User: The target is the replication initiation protein RepC from Rhizobium.

Target sequence: SLNAGDLGTACPDAMEFIGDVRSDRDLIMGVSRMRGAFGVSASGWEEATREIGALCASATLVYVVQMQTRPAPGSDPIKNAGGYFRAMVRLIKAGQVDLPREIFKMKTVHL

Starting nanobody, numbered sequentially: QVQLQESGGGLVQAGGSLRLSCAASGRSISSYNTGWFRQAPGKEREFVAAVSGKRGIRYNADSVKGRFTISRDNAKNTVSLQMNSLKPEDTAVYYCAASEKSSIFVEDWDYWGQGTQVTVSS

Backbone model:
């Protein structure tokens, strides 16, 4: 499962831009304001929240922003965060990306 | 409480570069999240780039990533925006802004400069 605490550890750079998040509701609201800065349209955001849920969509965008800000060693740079976000949403919906597992892996990168 | 003044705007040909500067007075710029926004005629103001106050983490909107670089100089109490590979769609009034809020993604930032015009000719 996903929660704001795990994101604070896994995605510290992205979460610093969102500010203090004390609940899943705070996370969802903060990220929904963030989406436009990263090329995610209002309609694209609404579709993502409908398809994978608001918490999961929020965690996905936080993950993408973190990876764009501080890429994993050896990874290709993310040139288009909005496009990457949409691709991730499709993969999560299809069951081909386990986002909680990806978040957990990121926690060990930033220890 | 902090006052912000932009400079460096002007007319430049497509493909060219400009460097905007935002001088802060009253308080240290590192006490705030700071950033740049822009507004083209007939459009809503949009986020361009920000740097966090705490750790100096930088972020750019997708539309300018790879072309614009935000930087902060605490000793000079300034925030700058290096704009390369300019396009006509970058034409806008650019505003420096600062926020006391913990999030940079709030609807209204606390302090604003007066704006500086950037015009990119084709």
């Amino acid at each position: 499962s996903l929660n704001a605490g795990d994101l604070g550890t896994a995605c510290p750079d992205a979460m610093e831009f969102i500010g203090d998040v004390r609940s899943d509701r705070d996370l969802i609201m903060g990220v929904s304001r963030m989406r436009g800065a990263f090329g995610v349209s209002a309609s694209g955001w609404e579709e993502a929240t409908r398809e994978i849920g608001a918490l999961c969509a929020s965690a996905t965008l936080v993950y993408v922003v973190q990876m764009q800000t501080r890429p994993a060693p050896g990874s290709d740079p993310i040139k288009n965060a909005g496009g990457y976000f949409r691709a991730m949403v499709r993969l999560i919906k299809a069951g081909q990306v386990d986002l909680p597992r990806e978040i957990f892996k990121m926690k060990t990168v930033h220890l | 409480q902090v006052q912000l003044q932009e400079s460096g705007g002007g007319l430049v040909q497509a493909g060219g570069s400009l460097r905007l500067s935002c001088a802060a007075s009253g308080r240290s710029i590192s006490s705030y999240n700071t950033g740049w926004f822009r507004q083209a005629p007939g459009k809503e103001r949009e986020f361009v780039a920000a740097v966090s106050g705490k750790r100096g983490i930088r972020y750019n909107a997708d539309s300018v990533k790879g072309r614009f670089t935000i930087s902060r100089d605490n000793a000079k109490n300034t925030v700058s925006l290096q704009m390369n590979s300019l396009k006509p769609e970058d034409t806008a009034v650019y505003y420096c802004a600062a926020s006391e809020k913990s999030s940079i993604f709030v609807e209204d930032w606390d302090y604003w400069g007066q704006g500086t015009q950037v015009t990119v000719s084709s």

Advisor: The structures here are all computed, and every verdict on binding is a prediction drawn from them, not a measurement.

User: The binder's K54, in CDR2, rests against target E16. How would K54->Y change engagement with the target?

Advisor: It is predicted to weaken engagement, and the variant has no reliable placement. Losing a positive charge beside an acidic residue may contribute.

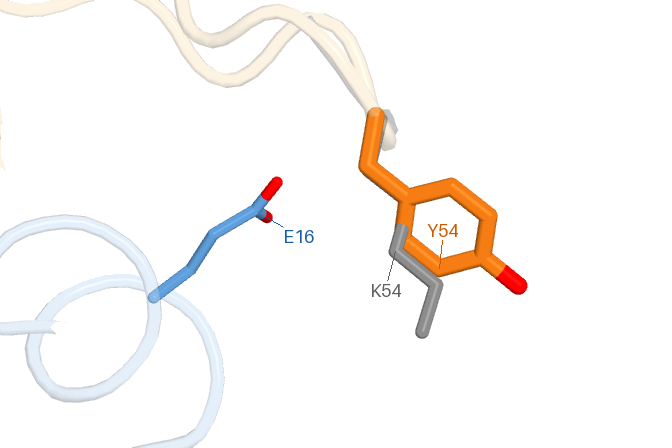
K54->Y near target E16, with the old side chain gray, the new one orange and target residues blue. Only one of the repeated predictions is pictured each time, with dashes for its possible hydrogen bonds; the text goes by what most predictions agree on, which may be fewer bonds.

User: Binder I57, also in CDR2, lies against target D13 and F17. Is the I57->H variant a stronger binder?

Advisor: No, it is predicted to be weaker, with an uncertain pose. A rigid ring may fit poorly where the branched isoleucine sits.

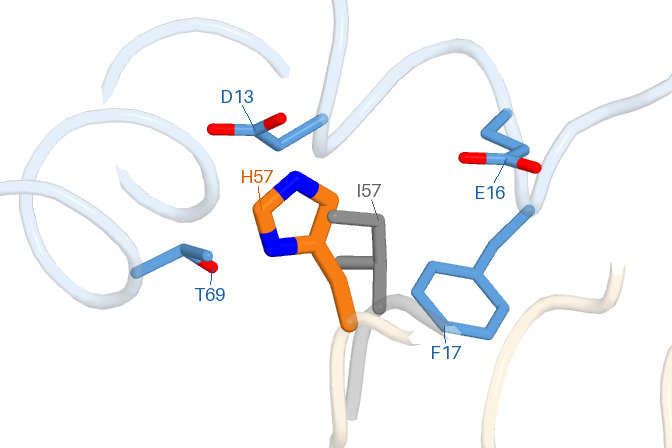
I57->H with target D13, E16, F17 and T69.

User: In CDR2, S52 hydrogen-bonds to target E16 and touches E16 and F17, while R58 grazes target F17 and T69. Should S52->Y+R58->S go into affinity maturation?

Advisor: No; the pair is predicted to undermine binding, and no dependable complex emerges. Tyrosine could crowd the serine's site, but this candidate cannot separate the two substitutions.

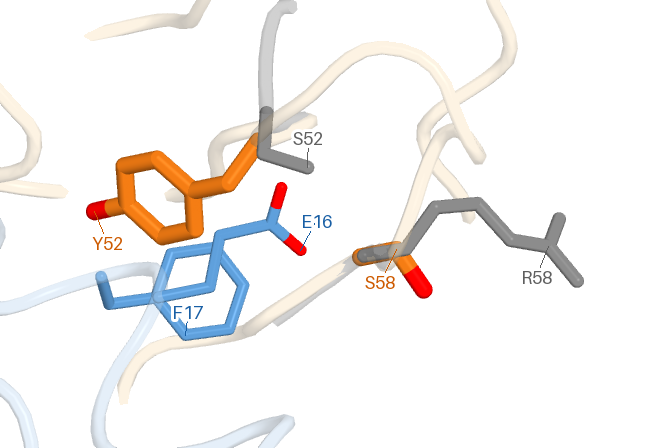
S52->Y+R58->S laid onto the earlier pose, with target E16 and F17.

User: CDR2's Y59 packs against target F17, F38 and V65 and hydrogen-bonds to Q68. What would Y59->D do to engagement?

Advisor: Modelled engagement weakens, and the pose is unresolved. Aspartate probably cannot cover that hydrophobic patch, and would put a charge against it.

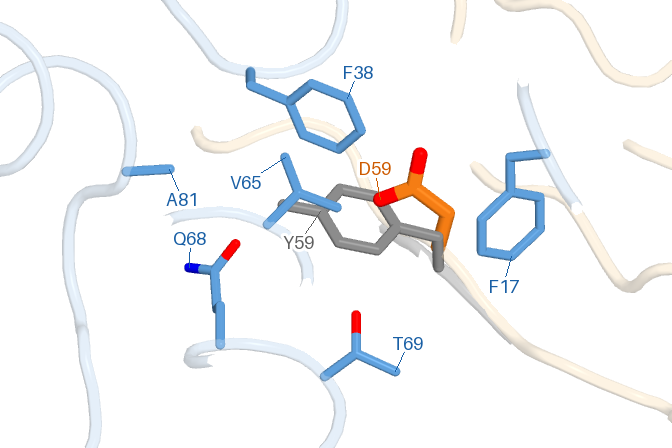
Y59->D laid onto the earlier pose, with target F17, F38, V65 and Q68.

User: S102, in CDR3, only brushes target D20. Does S102->R make a stronger binder?

Advisor: No, a weaker one is predicted, without a credible pose. Arginine could in principle pair with aspartate, but may be too large here.

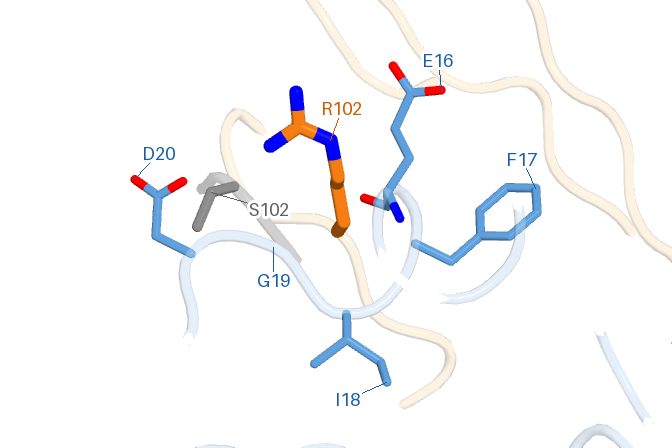
S102->R laid onto the earlier pose, with target E16 through D20.

User: Binder S52 has its hydrogen bond to target E16, while D108 in CDR3 makes no lasting contact. Is S52->L+D108->S worth taking into maturation?

Advisor: No; it seems to undermine computed binding and leaves the placement uncertain. Leucine cannot make serine's hydrogen bond, though either substitution could be responsible.

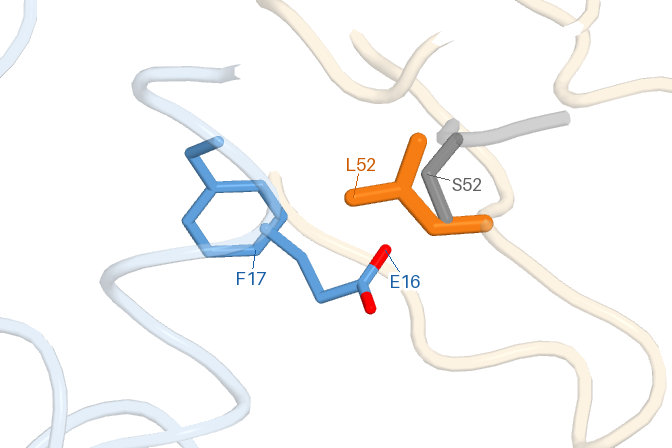
S52->L with target E16 and F17.

User: How would R58->S alone affect engagement, given the arginine's slight contact with target F17 and T69?

Advisor: It weakens predicted engagement, with no settled pose. Such faint contacts do not explain that. It also means the earlier paired loss cannot be pinned on S52->Y.

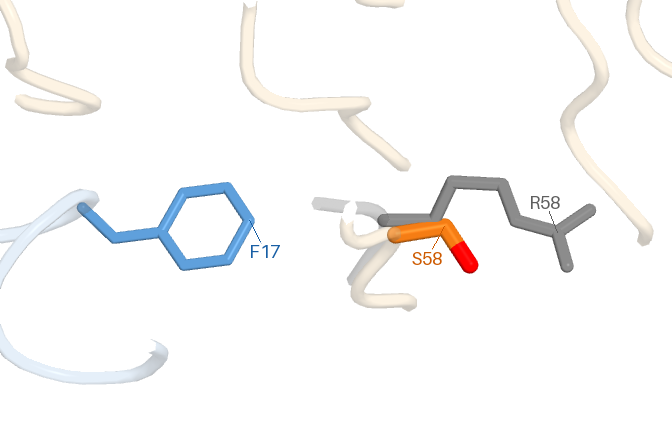
R58->S beside target F17.

User: Back at binder K54, against target E16, is K54->R a stronger binder?

Advisor: No, it is expected to be weaker, and its position on the target is unclear. Arginine keeps the charge, so charge alone cannot explain both results here. Lysine's slimmer shape may matter.

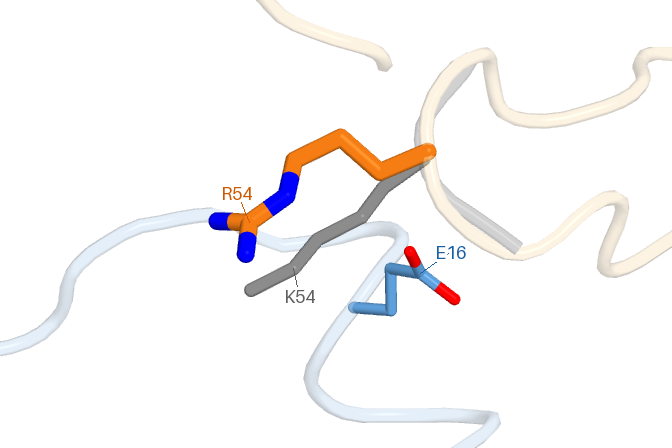
K54->R laid onto the earlier pose, with target E16.

User: CDR3's S103 skims target I18 and G19. Should S103->V go forward?

Advisor: No; it appears to hurt modelled binding, and no trustworthy pose results. Branching might disturb the loop, but the contacts offer little explanation.

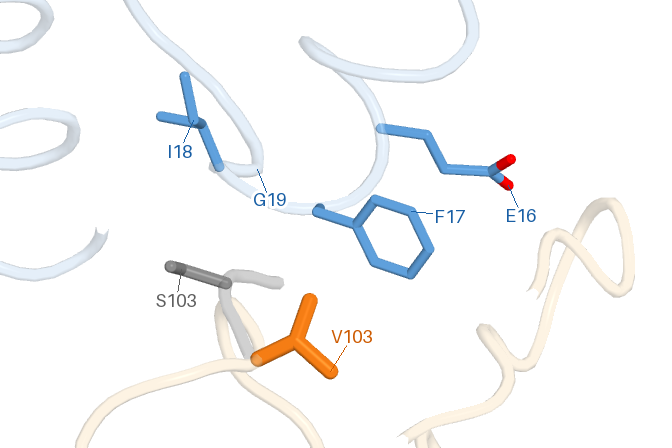
S103->V laid onto the earlier pose, with target E16 through G19.

User: How would S52->E, replacing the hydrogen-bond partner of target E16, change engagement?

Advisor: The prediction is weaker engagement, with no firm placement. Glutamate would likely repel E16. All three replacements tried here are also larger than serine, which suggests limited room.

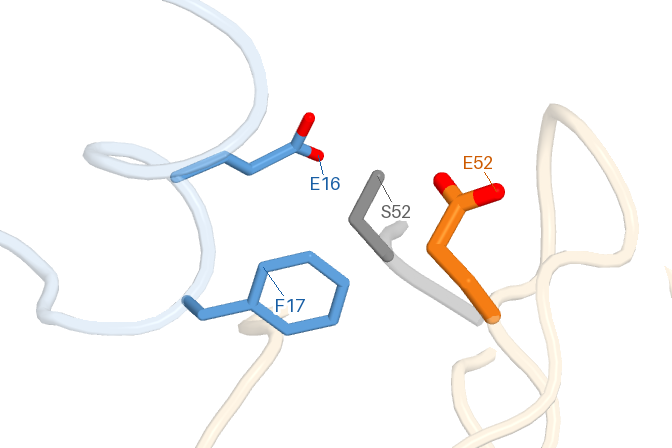
S52->E with target E16 and F17.

User: Binder I57 touches target D13 and F17, and S102 just reaches D20. Is I57->R+S102->Y stronger?

Advisor: No, it is modelled as weaker, and its docking is doubtful. Both substitutions add bulk, and either could be the cause.

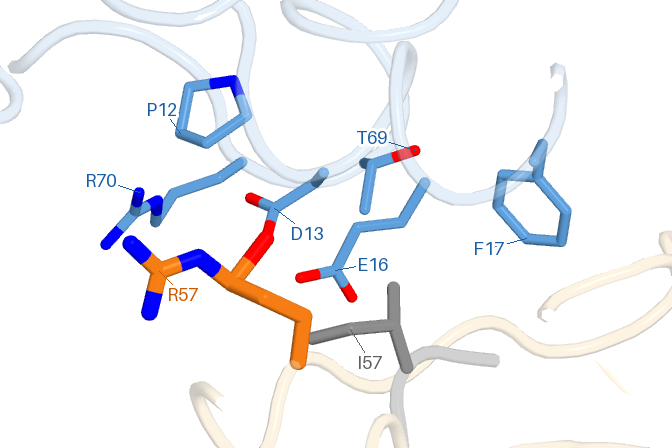
I57->R with target D13, E16, F17, T69 and R70.

User: Should R58->L, at the position that grazes target F17 and T69, enter maturation?

Advisor: No; predicted binding suffers, and the pose is unreliable. With both serine and leucine faring worse, arginine may contribute through its charge or by supporting the loop, though the contacts do not show how.

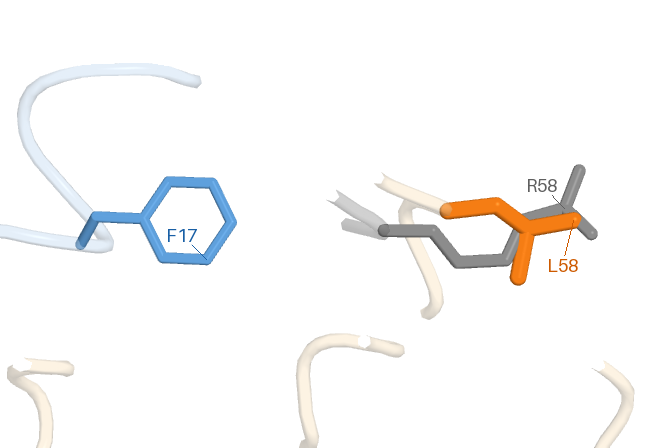
R58->L beside target F17.

User: What about I57->R alone, where isoleucine meets target D13 and F17? How does engagement change?

Advisor: It weakens in the prediction, with no convincing pose. Despite the acidic D13 nearby, arginine, like histidine, may be too big. The starting design remains the running best.

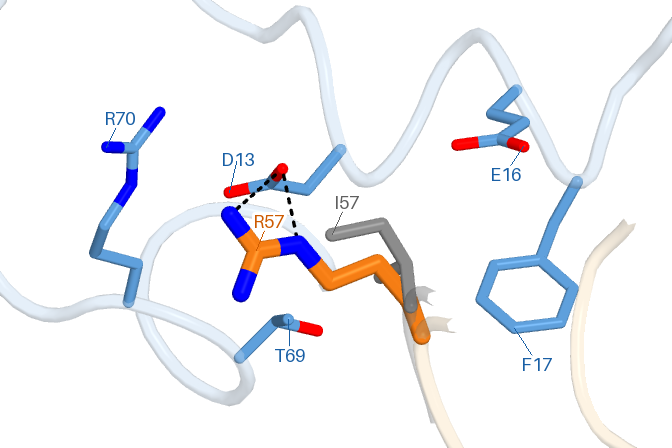
I57->R with target D13, E16, F17, T69 and R70.

User: CDR3's F105 packs against target F17, R33 and M34, and its backbone hydrogen-bonds to R33. Is F105->H a stronger binder?

Advisor: Yes, it is predicted to be stronger and becomes the running best. Yet H105 keeps no consistent contact with the target, so the contacts do not explain the gain. Phenylalanine may simply be an awkward fit.

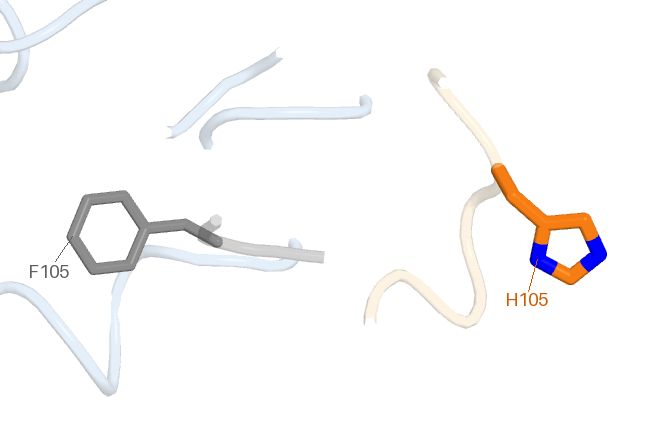
F105->H with the old binder laid onto the new pose, and no target residue near enough to draw.

User: CDR2's R55 lies against target E16, forms salt bridges with D13 and E16, and makes hydrogen bonds involving the backbone with P12 and E16. It also sits near the like-charged target R70. Should R55->Q join F105->H in maturation?

Advisor: No; it is predicted to undermine binding severely, leaving no dependable pose. Neutral glutamine cannot form salt bridges, and their loss probably outweighs any relief from repulsion by R70.

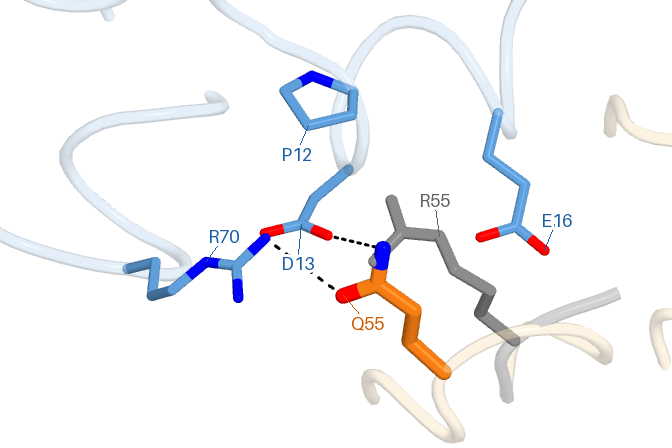
R55->Q with target P12, D13, E16 and R70.

User: In the running best, CDR3's I104 packs against target D20 and D26, while H105 has no stable partner. How would I104->L+H105->L change engagement?

Advisor: It greatly strengthens predicted engagement, making this the running best. The pose shifts: L104 lies against target F17, M34, A37 and F38, and L105 against R33 and M34. Binder S102 gains hydrogen bonds to the backbone of target E16 and G19, and binder I57 now touches E16, while framework F47 loses target A37.

Position 104 trades acidic neighbors for hydrophobic ones, which plausibly suits an aliphatic side chain far better. Neither leucine is tested alone, so the credit belongs to the pair.

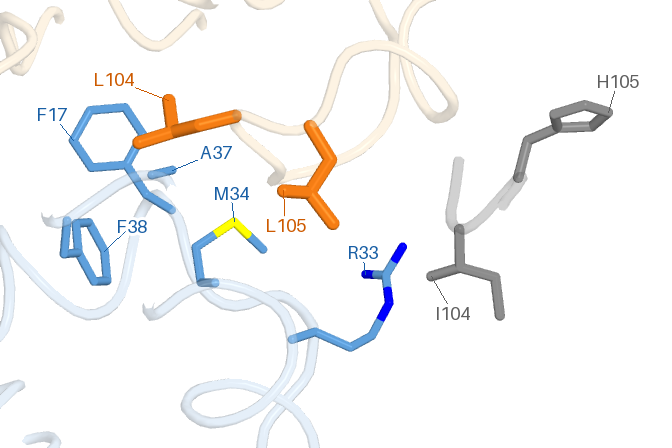
I104->L+H105->L with the old binder laid onto the new pose, showing target F17, R33, M34, A37 and F38.

User: Binder I57 now touches target D13, E16 and F17. Is I57->T a stronger binder?

Advisor: Yes, stronger by prediction, and it is kept. T57 hydrogen-bonds to target D13 and packs against D13, F17 and T69. Binder Y59 adds packing with target Q68 and T69, though binder R55 loses its hydrogen bond to P12 and framework K65 loses Q68.

Threonine is compact and branched like isoleucine but adds a hydroxyl, which likely suits this partly polar spot. The bulkier histidine and arginine fare worse, albeit on the starting design.

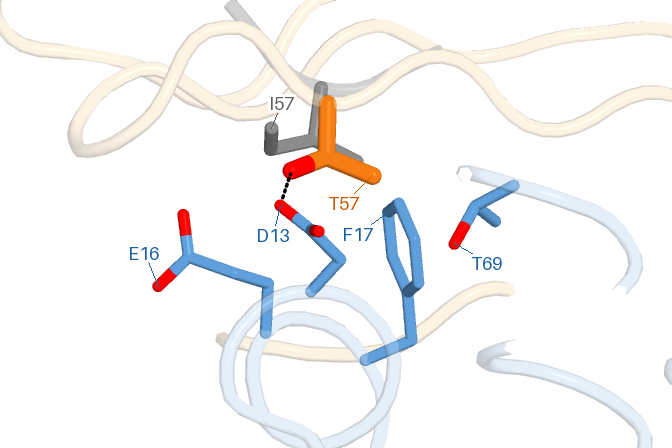
I57->T with target D13, E16, F17 and T69.

User: Which design is best overall?

Advisor: The one carrying I57->T+I104->L+F105->L relative to the start. Its predicted binding is far better, and its interface is modelled with confidence.

Final sequence: QVQLQESGGGLVQAGGSLRLSCAASGRSISSYNTGWFRQAPGKEREFVAAVSGKRGTRYNADSVKGRFTISRDNAKNTVSLQMNSLKPEDTAVYYCAASEKSSLLVEDWDYWGQGTQVTVSS

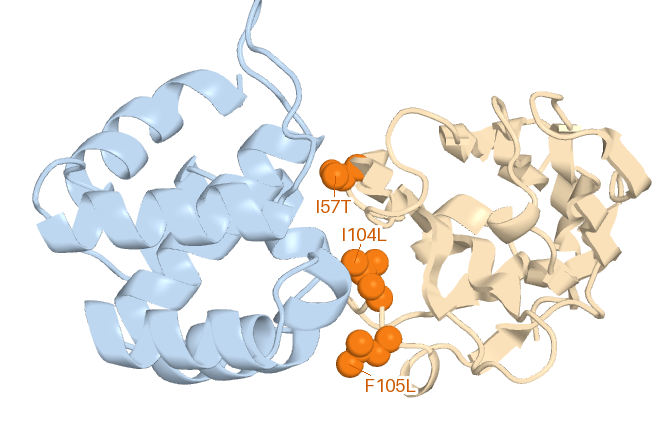
The final complex, with the target pale blue, the binder pale orange and side chains that differ from the start as orange spheres.

User: What does this target want from a binder?

Advisor: The predictions favor hydrophobic cover over target F17, M34, A37, F38 and V65, supplied by the binder's leucines at 104 and 105 and its tyrosine at 59, which also hydrogen-bonds to target Q68.

At the target's acidic D13 and E16, they favor arginine at binder position 55 and small hydroxyl side chains at 52 and 57. In the final model, binder S102 also bonds to the target backbone, and binder D108 forms a salt bridge with target R33, although neither interaction is tested in isolation.

They disfavor neutralizing binder R55, placing acids at 52 or 59, and adding bulk at 52, 57 or 102. On the starting design, replacing K54, R58 or S103 also lowers predicted binding, so a light contact is no guarantee that a position is free to change.